Side chains at the interface of a SpoIIAA-like protein and a minibinder

The binder covers a surface of loops and neighboring helices on a SpoIIAA-like protein from Asticcacaulis. A valine-rich loop offers nonpolar side chains and exposed backbone, with acidic residues on either side. Nearby, a proline, a leucine and an alanine form another nonpolar patch, flanked by an aspartate and an arginine.

The target sequence is: MSIRARLVFDVDDARRMITVKYFGDLDSKTIADTLAAQFQSLEQPWLYDSLFDMRRFEGVVVLDDLAQMARAWNQAARGRDAGRLTAIVSADPLTHARQKAYEAGLPLRIVRTFNELTEATQWLEAMRNATDPKLAS

The starting design, an 88-residue minibinder, is: MARKEKSLEEIERAHRRLYRKLRRKYRGNPEAEEILEKIRKARIGQMTYKDAIELYRLVKQLPGVSDEDFLEIGDIVDDWIEAKRRAQ

Predicted starting complex, target first:
């Protein structure tokens, strides 16, 4: 199965939600560089919750590439992202096995990995309704 | 959190260790036998990037693979990718 490799970055300013969709066998360093550039283009990215949809991802993410990106993020955010939500959607068991690494890399955020997109979107909606009803869908 | 650079030889040793562990775990399973043979034959020093992805996918095809084993193959593939980057 061949899917054109691409990263789709969608910003919903009204809802303060960023959605990142992975397709194909994207190169790990390209992913990290693209995400860094996209988040840097936002004025206050630490105010956003995020959804990383990896369901159609066919590549490998190098853990050290993620760790470097997380360090840069934490330096830029300076704790202002405390309590923001991050959902990761993947059926890939390596992604789930790395849950602790994701939590350690983003220690102030609430990070959770899901098998199905509907579980992630329901979780995001429920959590956003509980803390900020104006941003809920 | 600096990762130690690994030589291809060290990565090959890690691959052989993982293969031996998996062989023991799946001894006598006919479906696993073909998958394990493909894992054994992987040539760490001569892989392409697509081969490395395939090596991970082979491990994923085994029934009931543990989180520890997934992390181990993940480390092997990560280390291989880093080694290839340095060789360029």
């Amino acid at each position: 199965m061949s899917i054109r490799a691409r990263l789709v970055f969608d910003v919903d300013d009204a809802r303060r939600m960023i959605t990142v969709k992975y397709f194909g066998d994207l190169d790990s360093k390209t992913i990290a560089d693209t995400l860094a550039a996209q988040f840097q283009s936002l004025e206050q990215p630490w105010l956003y919750d995020s959804l990383f949809d990896m369901r159609r991802f066919e590549g490998v993410v190098v853990l050290d590439d993620l760790a470097q990106m997380a360090r840069a993020w934490n330096q830029a955010a300076r704790g202002r992202d405390a309590g923001r939500l991050t959902a990761i959607v993947s059926a890939d068991p390596l992604t789930h096995a790395r849950q602790k690494a994701y939590e350690a890399g983003l220690p102030l955020r609430i990070v959770r990995t899901f098998n199905e997109l509907t579980e992630a979107t329901q979780w995001l909606e429920a959590m956003r309704n509980a803390t900020d009803p104006k941003l809920a869908s | 959190m600096a990762r130690k650079e690994k030589s291809l030889e060290e990565i090959e040793r890690a691959h052989r260790r993982l293969y031996r562990k998996l062989r023991r775990k799946y001894r006598g399973n006919p479906e696993a036998e073909e998958i394990l043979e493909k894992i054994r034959k992987a040539r760490i020093g001569q892989m392409t990037y697509k081969d490395a992805i395939e090596l991970y996918r082979l491990v994923k095809q085994l029934p009931g693979v543990s989180d520890e084993d997934f992390l181990e193959i993940g480390d092997i593939v990560d280390d291989w990718i880093e080694a290839k980057r340095r060789a360029q």

All structures and binding outcomes here are computed predictions, not laboratory measurements. The binder meets the target mainly through its third and fourth helices. Each candidate is built from the best design so far, called the reference, and compared with it.

Is the Y56W candidate predicted to be the better binder? No, it is predicted to be far worse. On helix 3, the binder's Y56 lies against target D92 and L94 and hydrogen bonds to both. With tryptophan, no reliable bound arrangement emerges, perhaps because the larger ring does not fit.

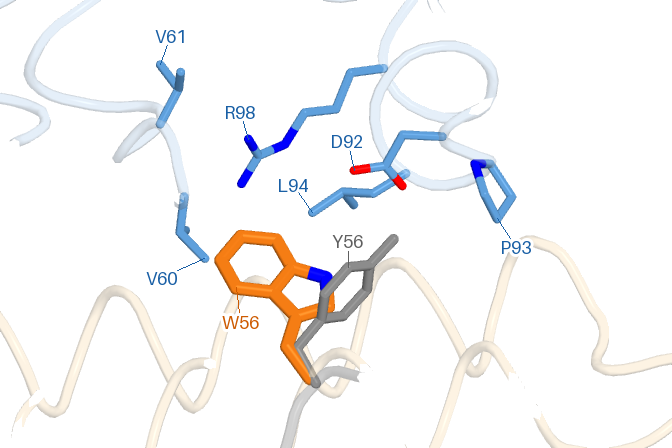
Y56W laid onto the earlier design's pose near target D92, P93 and L94, with the old side chain gray, the new one orange and the target's residues blue. Here and below, any dashes link polar atoms that lie close in one sampled model; the text goes by what most predictions agree on, which may be fewer bonds.

Consider F70L+E82L. Does it raise, lower or preserve predicted binding? It raises it greatly, and this candidate becomes the reference. Both edits are on helix 4. Leucine at 70 keeps the contact with target P93 but gives up L94. Leucine at 82 rests against target V62 and D64, where glutamate put a negative charge close to D64 and D65. Elsewhere, binder K60 gains a salt bridge to target D92, and binder R85 reaches target K29. Relief of charge repulsion is a plausible contributor, though neither edit can be credited alone.

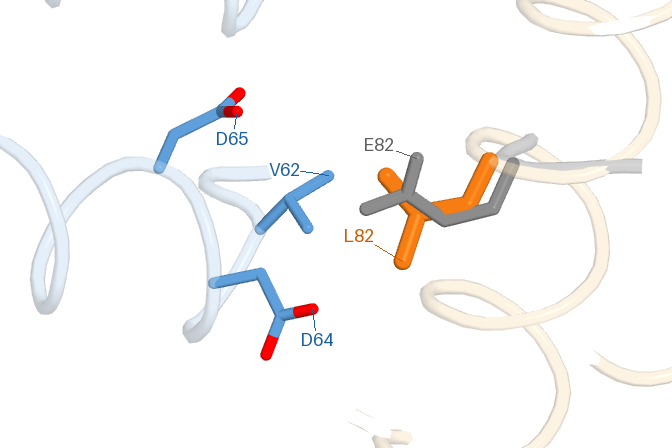
E82L beside target V62, D64 and D65.

Is the interaction likely to be reinforced by L70Y? No, it is likely undermined. Tyrosine touches target L94 as well as P93, and binder K60 loses its salt bridge to target D92. The ring may suit the shape of this patch less well than leucine does.

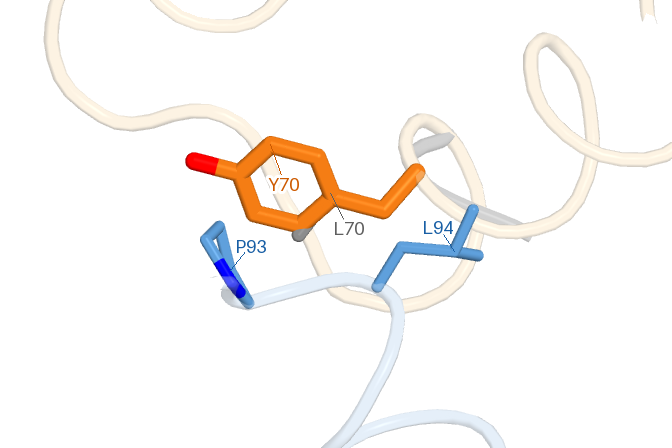
L70Y beside target P93 and L94.

True or false: the R16Y candidate is predicted to bind less tightly than the reference. False; modelled binding is roughly equal, and the edit is not kept. Neither side chain at this helix 1 position steadily touches the target. Binder R3 loses contact with target D64, at no apparent cost.

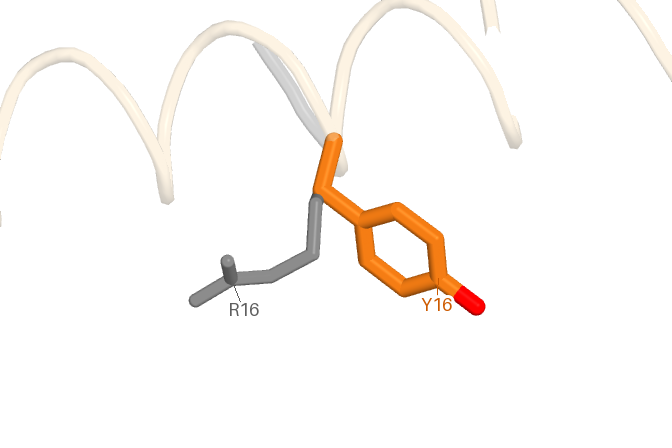
R16Y, with no target residue close enough to draw.

Does G74A make a better binder in the model? No, a worse one. Glycine on helix 4 only grazes target L94 and R98, while alanine sets a methyl group against L94. Alanine usually favors a helix, so the result suggests that the target comes too close here to welcome a side chain.

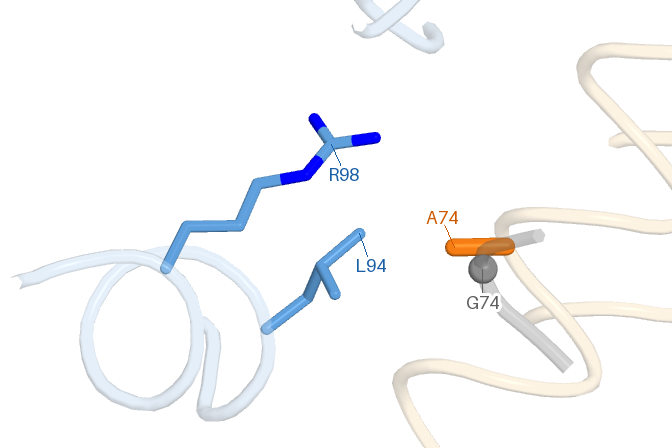
G74A near target L94 and R98.

What does I53N do to predicted binding? It lowers it. Isoleucine on helix 3 lightly brushes target D25 and the loop from E58 to V60. Asparagine touches V60 and hydrogen bonds to the E58 backbone, but binder Y49 loses its bond to the target's V60 backbone. The new bond may not repay that loss and the cost of pulling an amide out of water.

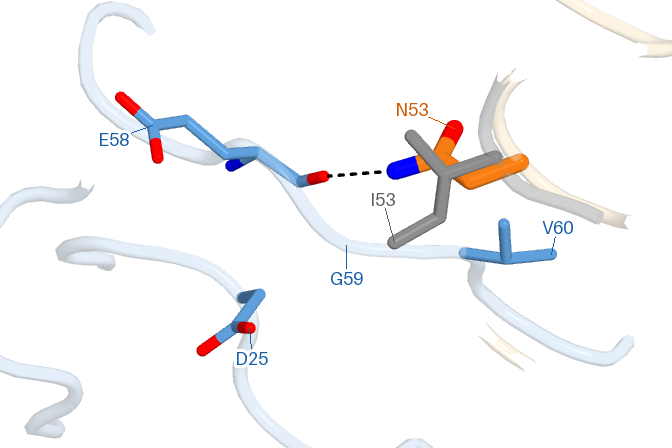
I53N near target D25, E58, G59 and V60.

Is G74F likely to strengthen the interaction? No, it is expected to weaken it severely. Where glycine skims target L94 and R98, phenylalanine leaves the binder without a convincing placement. Together with the alanine result, this points to a lack of room.

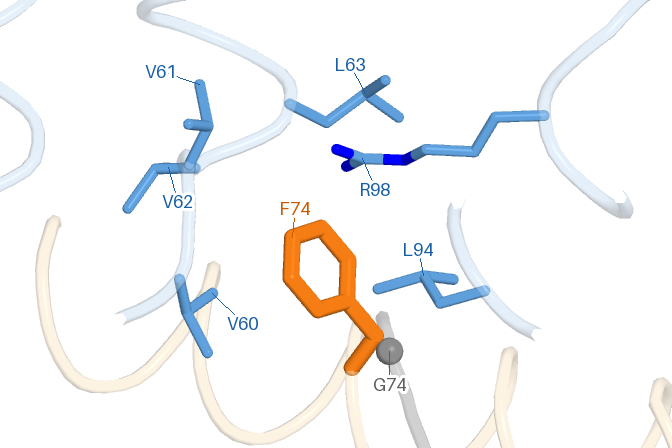
G74F among target V60 to L63, L94 and R98.

True or false: I53K+G74D loosens predicted binding. True, and by a wide margin. Two uncharged residues in light contact with the target become charged, and the modelled complex is no longer dependable. Crowding at 74 would fit the earlier candidates, but the two effects cannot be separated.

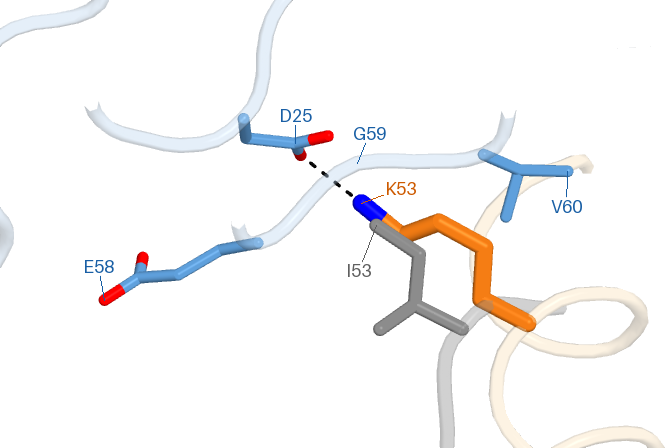
I53K near target D25, E58, G59 and V60.

Is L82Y predicted to improve on the reference? No, it comes out far worse. Leucine sits against target V62 and D64, whereas tyrosine yields no trustworthy docking. Its long, rigid ring may be hard to accommodate there.

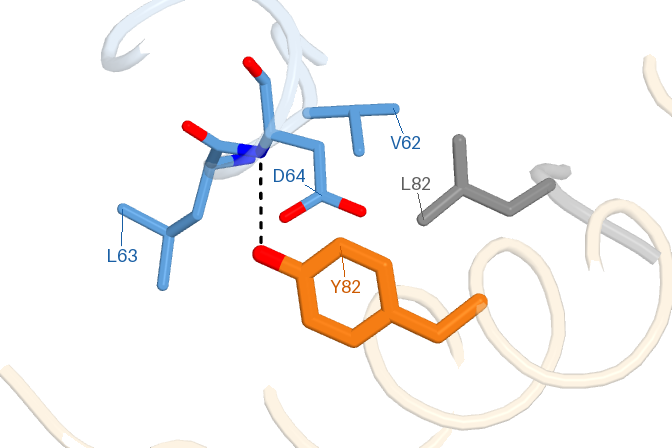
L82Y beside target V62, L63 and D64.

Take L70V. Does computed binding rise, fall or hold? It falls. Valine touches both target P93 and L94, while leucine touches only P93, so added contact is no guarantee of gain. With larger and smaller replacements both losing, leucine's shape may matter, as may its greater preference for helices.

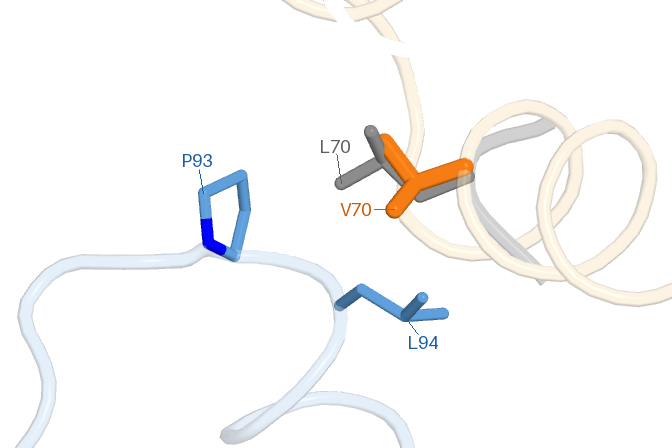
L70V beside target P93 and L94.

Is L71E likely to reinforce the interface? No, it likely weakens it. Both side chains reach from helix 4 to target A97, but alanine's methyl group is presumably a better partner for leucine than for a charged glutamate.

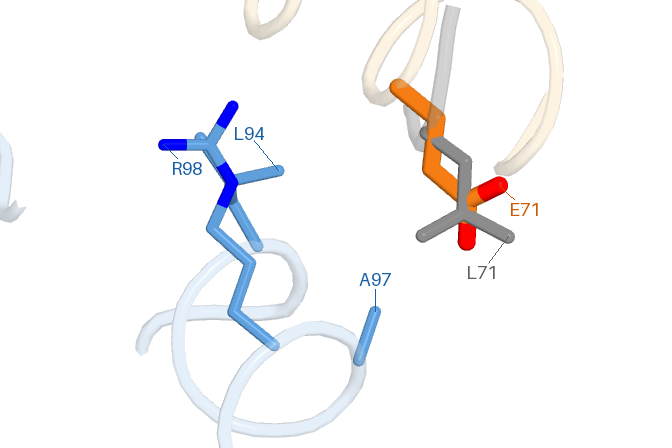
L71E near target L94, A97 and R98.

True or false: I53V+I81V is expected to bind less tightly than the reference. True, much less tightly. Each edit removes a carbon. Position 53 no longer brushes target D25 and G59, and position 81, on helix 4, keeps target V62 but loses V60. Thinner nonpolar coverage of the loop is a reasonable explanation, with each edit's share unknown.

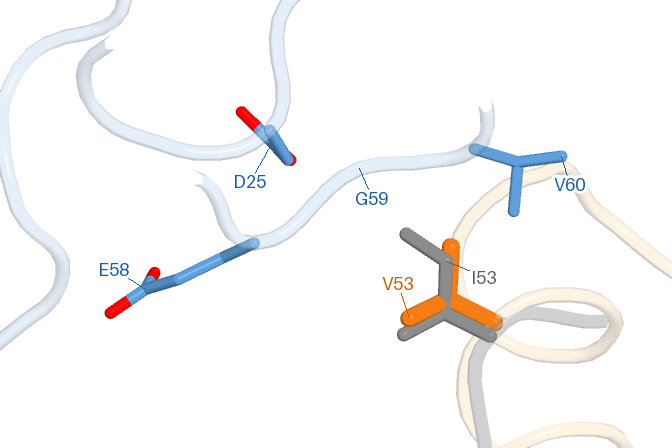
I53V near target D25, E58, G59 and V60.

Is R85V predicted to be the better binder? No, far worse. Arginine near the end of helix 4 lies along target K29 and forms a salt bridge with D65. Valine gives no well-defined complex, plausibly because it has neither the reach nor the charge.

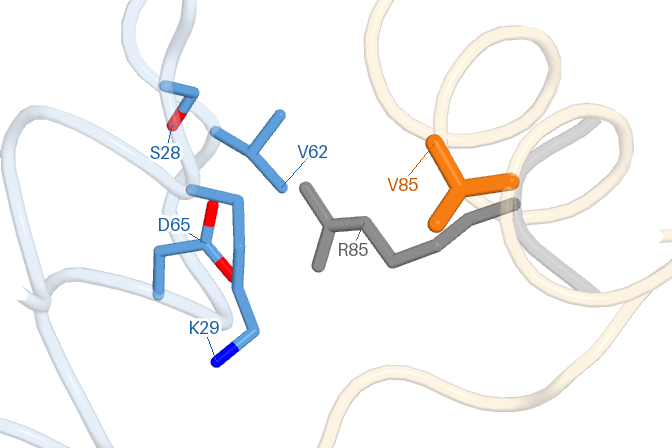
R85V laid onto the earlier design's pose, near target S28, K29, V62 and D65.

Consider M1Y+K60F. Does it raise, lower or preserve predicted binding? It roughly preserves it, so the reference stays. The binder's first residue goes from grazing target R71 to having no steady contact. On helix 3, phenylalanine keeps lysine's contact with target P93 but loses the salt bridge to D92. Binder Y56 and L70 gain contacts with target V60 and A97 respectively, which may compensate.

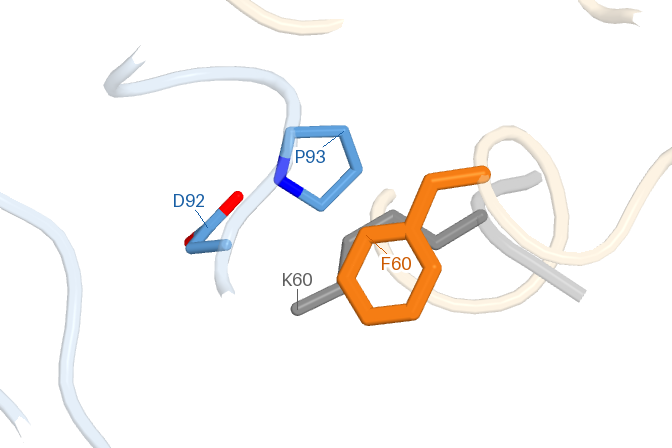
K60F beside target D92 and P93.

Is the interaction likely to be strengthened by Y49F? No, it is likely weakened. Tyrosine on helix 3 leans on target D25 and hydrogen bonds to the V60 backbone. Phenylalanine holds no steady contact, and binder V77 also loses target V60. The missing hydroxyl appears to be what anchors the ring.

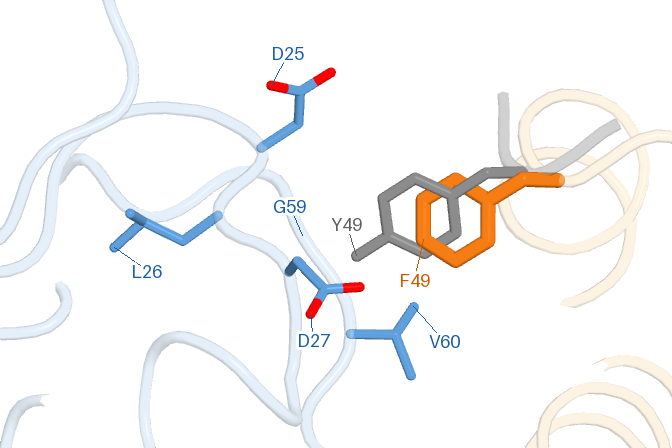
Y49F near target D25, L26 and V60.

True or false: M1V+L71V weakens modelled binding. True, sharply. Position 1 makes only glancing contacts before and after, while position 71 goes from resting on target A97 to skimming it. Binder Y49 and I81 lose interactions with target V60, and binder D67 loses target A97. A new contact from binder I53 to target V60 and a salt bridge from binder D75 to target R98 apparently fall short of compensating. Neither edit is tested alone.

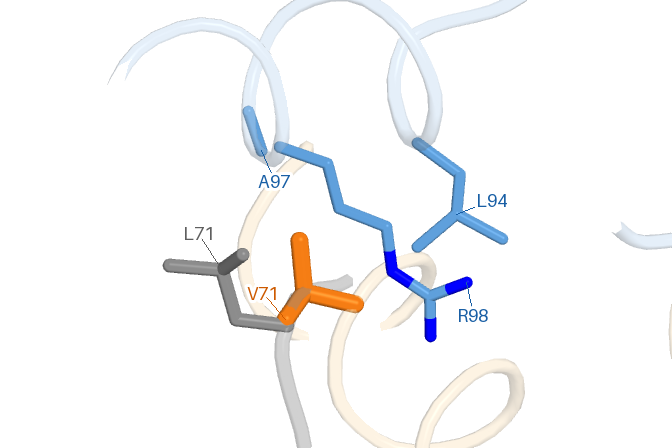
L71V near target L94, A97 and R98.

How does K60E affect predicted binding? It lowers it greatly. Lysine pairs with target D92 and touches P93, while glutamate holds neither. The binder shifts, with its V77 leaving target V60 and its R85 leaving target K29. Since the candidate with phenylalanine here tolerates losing the salt bridge, repulsion from D92 is the likelier cause.

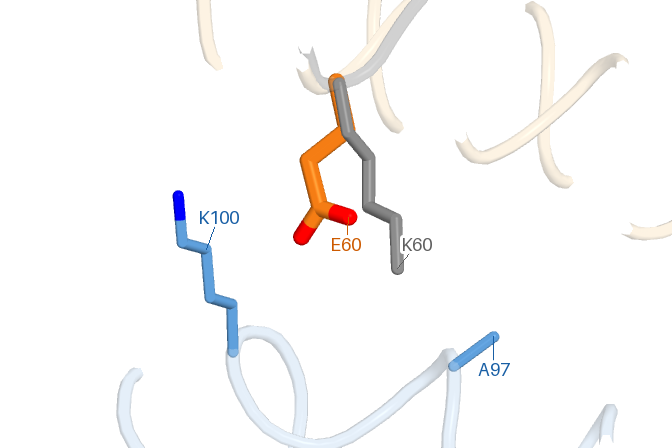
K60E with the old binder laid onto the new pose, near target A97 and K100.

Is the Y56Q candidate predicted to be the better binder? Yes, and it becomes the reference. Glutamine stays against target L94 but gives up tyrosine's contact and hydrogen bond with D92. Binder Y49 now also nestles against target V60, and binder K60 against target L94. A slimmer side chain may let its neighbors settle closer, which fits the poor showing of tryptophan.

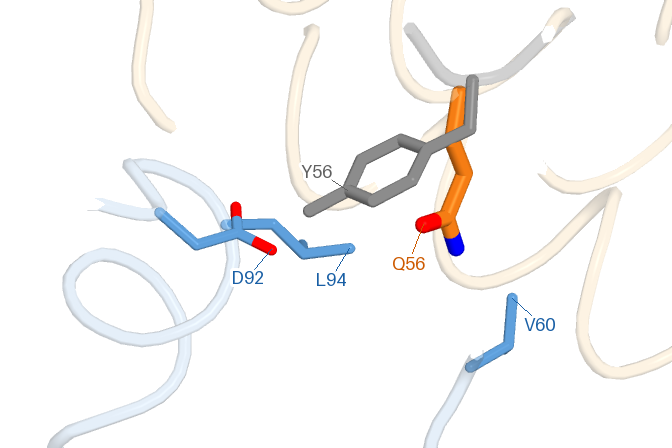
Y56Q near target V60, D92 and L94.

Is Y49R+D67A likely to reinforce the interaction? No, it likely leaves it about as it is, and the edits are not kept. Arginine retains tyrosine's hydrogen bond to the target's L26 backbone and forms a salt bridge with D25, but loses V60. On helix 4, alanine only grazes target A97, where aspartate made firmer contact. Binder I53 trades target G59 for V60. These gains and losses may cancel.

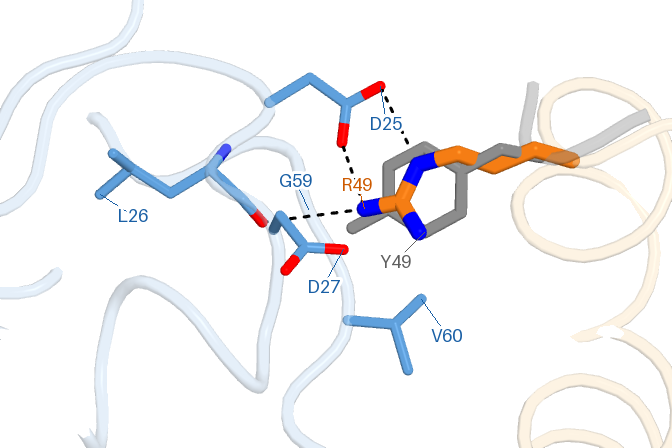
Y49R near target D25, L26 and V60.

The best design overall carries Y56Q+F70L+E82L. It is predicted to bind far better than the start, with a confidently modelled interface.

Its sequence is: MARKEKSLEEIERAHRRLYRKLRRKYRGNPEAEEILEKIRKARIGQMTYKDAIELQRLVKQLPGVSDEDLLEIGDIVDDWILAKRRAQ

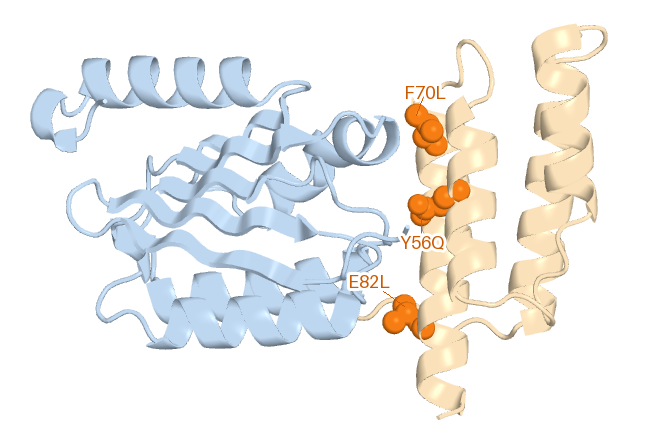
The final complex, with the target pale blue, the binder pale orange and the side chains changed by Y56Q+F70L+E82L as orange spheres.

The predictions favor a binder that covers both nonpolar patches with well-fitted aliphatic side chains. Binder V77, I81 and L82 cover target V60 and V62, with binder I53 alongside the same loop, while binder L70 and L71 cover target P93 and A97. Glycine is preferred at binder position 74, and glutamine over an aromatic ring at 56.

Polar anchors surround that core. Binder R85 pairs with target D65. Binder D78, which is never varied, pairs with target R98 and bonds to the L63 backbone. Binder position 49 appears to need a hydrogen bond donor that reaches the target's backbone. Lysine suits position 60 beside target D92, although phenylalanine is tolerated in a paired edit.

On the binder, the predictions argue against acidic residues at 60, 71 and probably 82, against bulky rings at 56, 70, 74 and 82, and against shortening interface side chains to valine.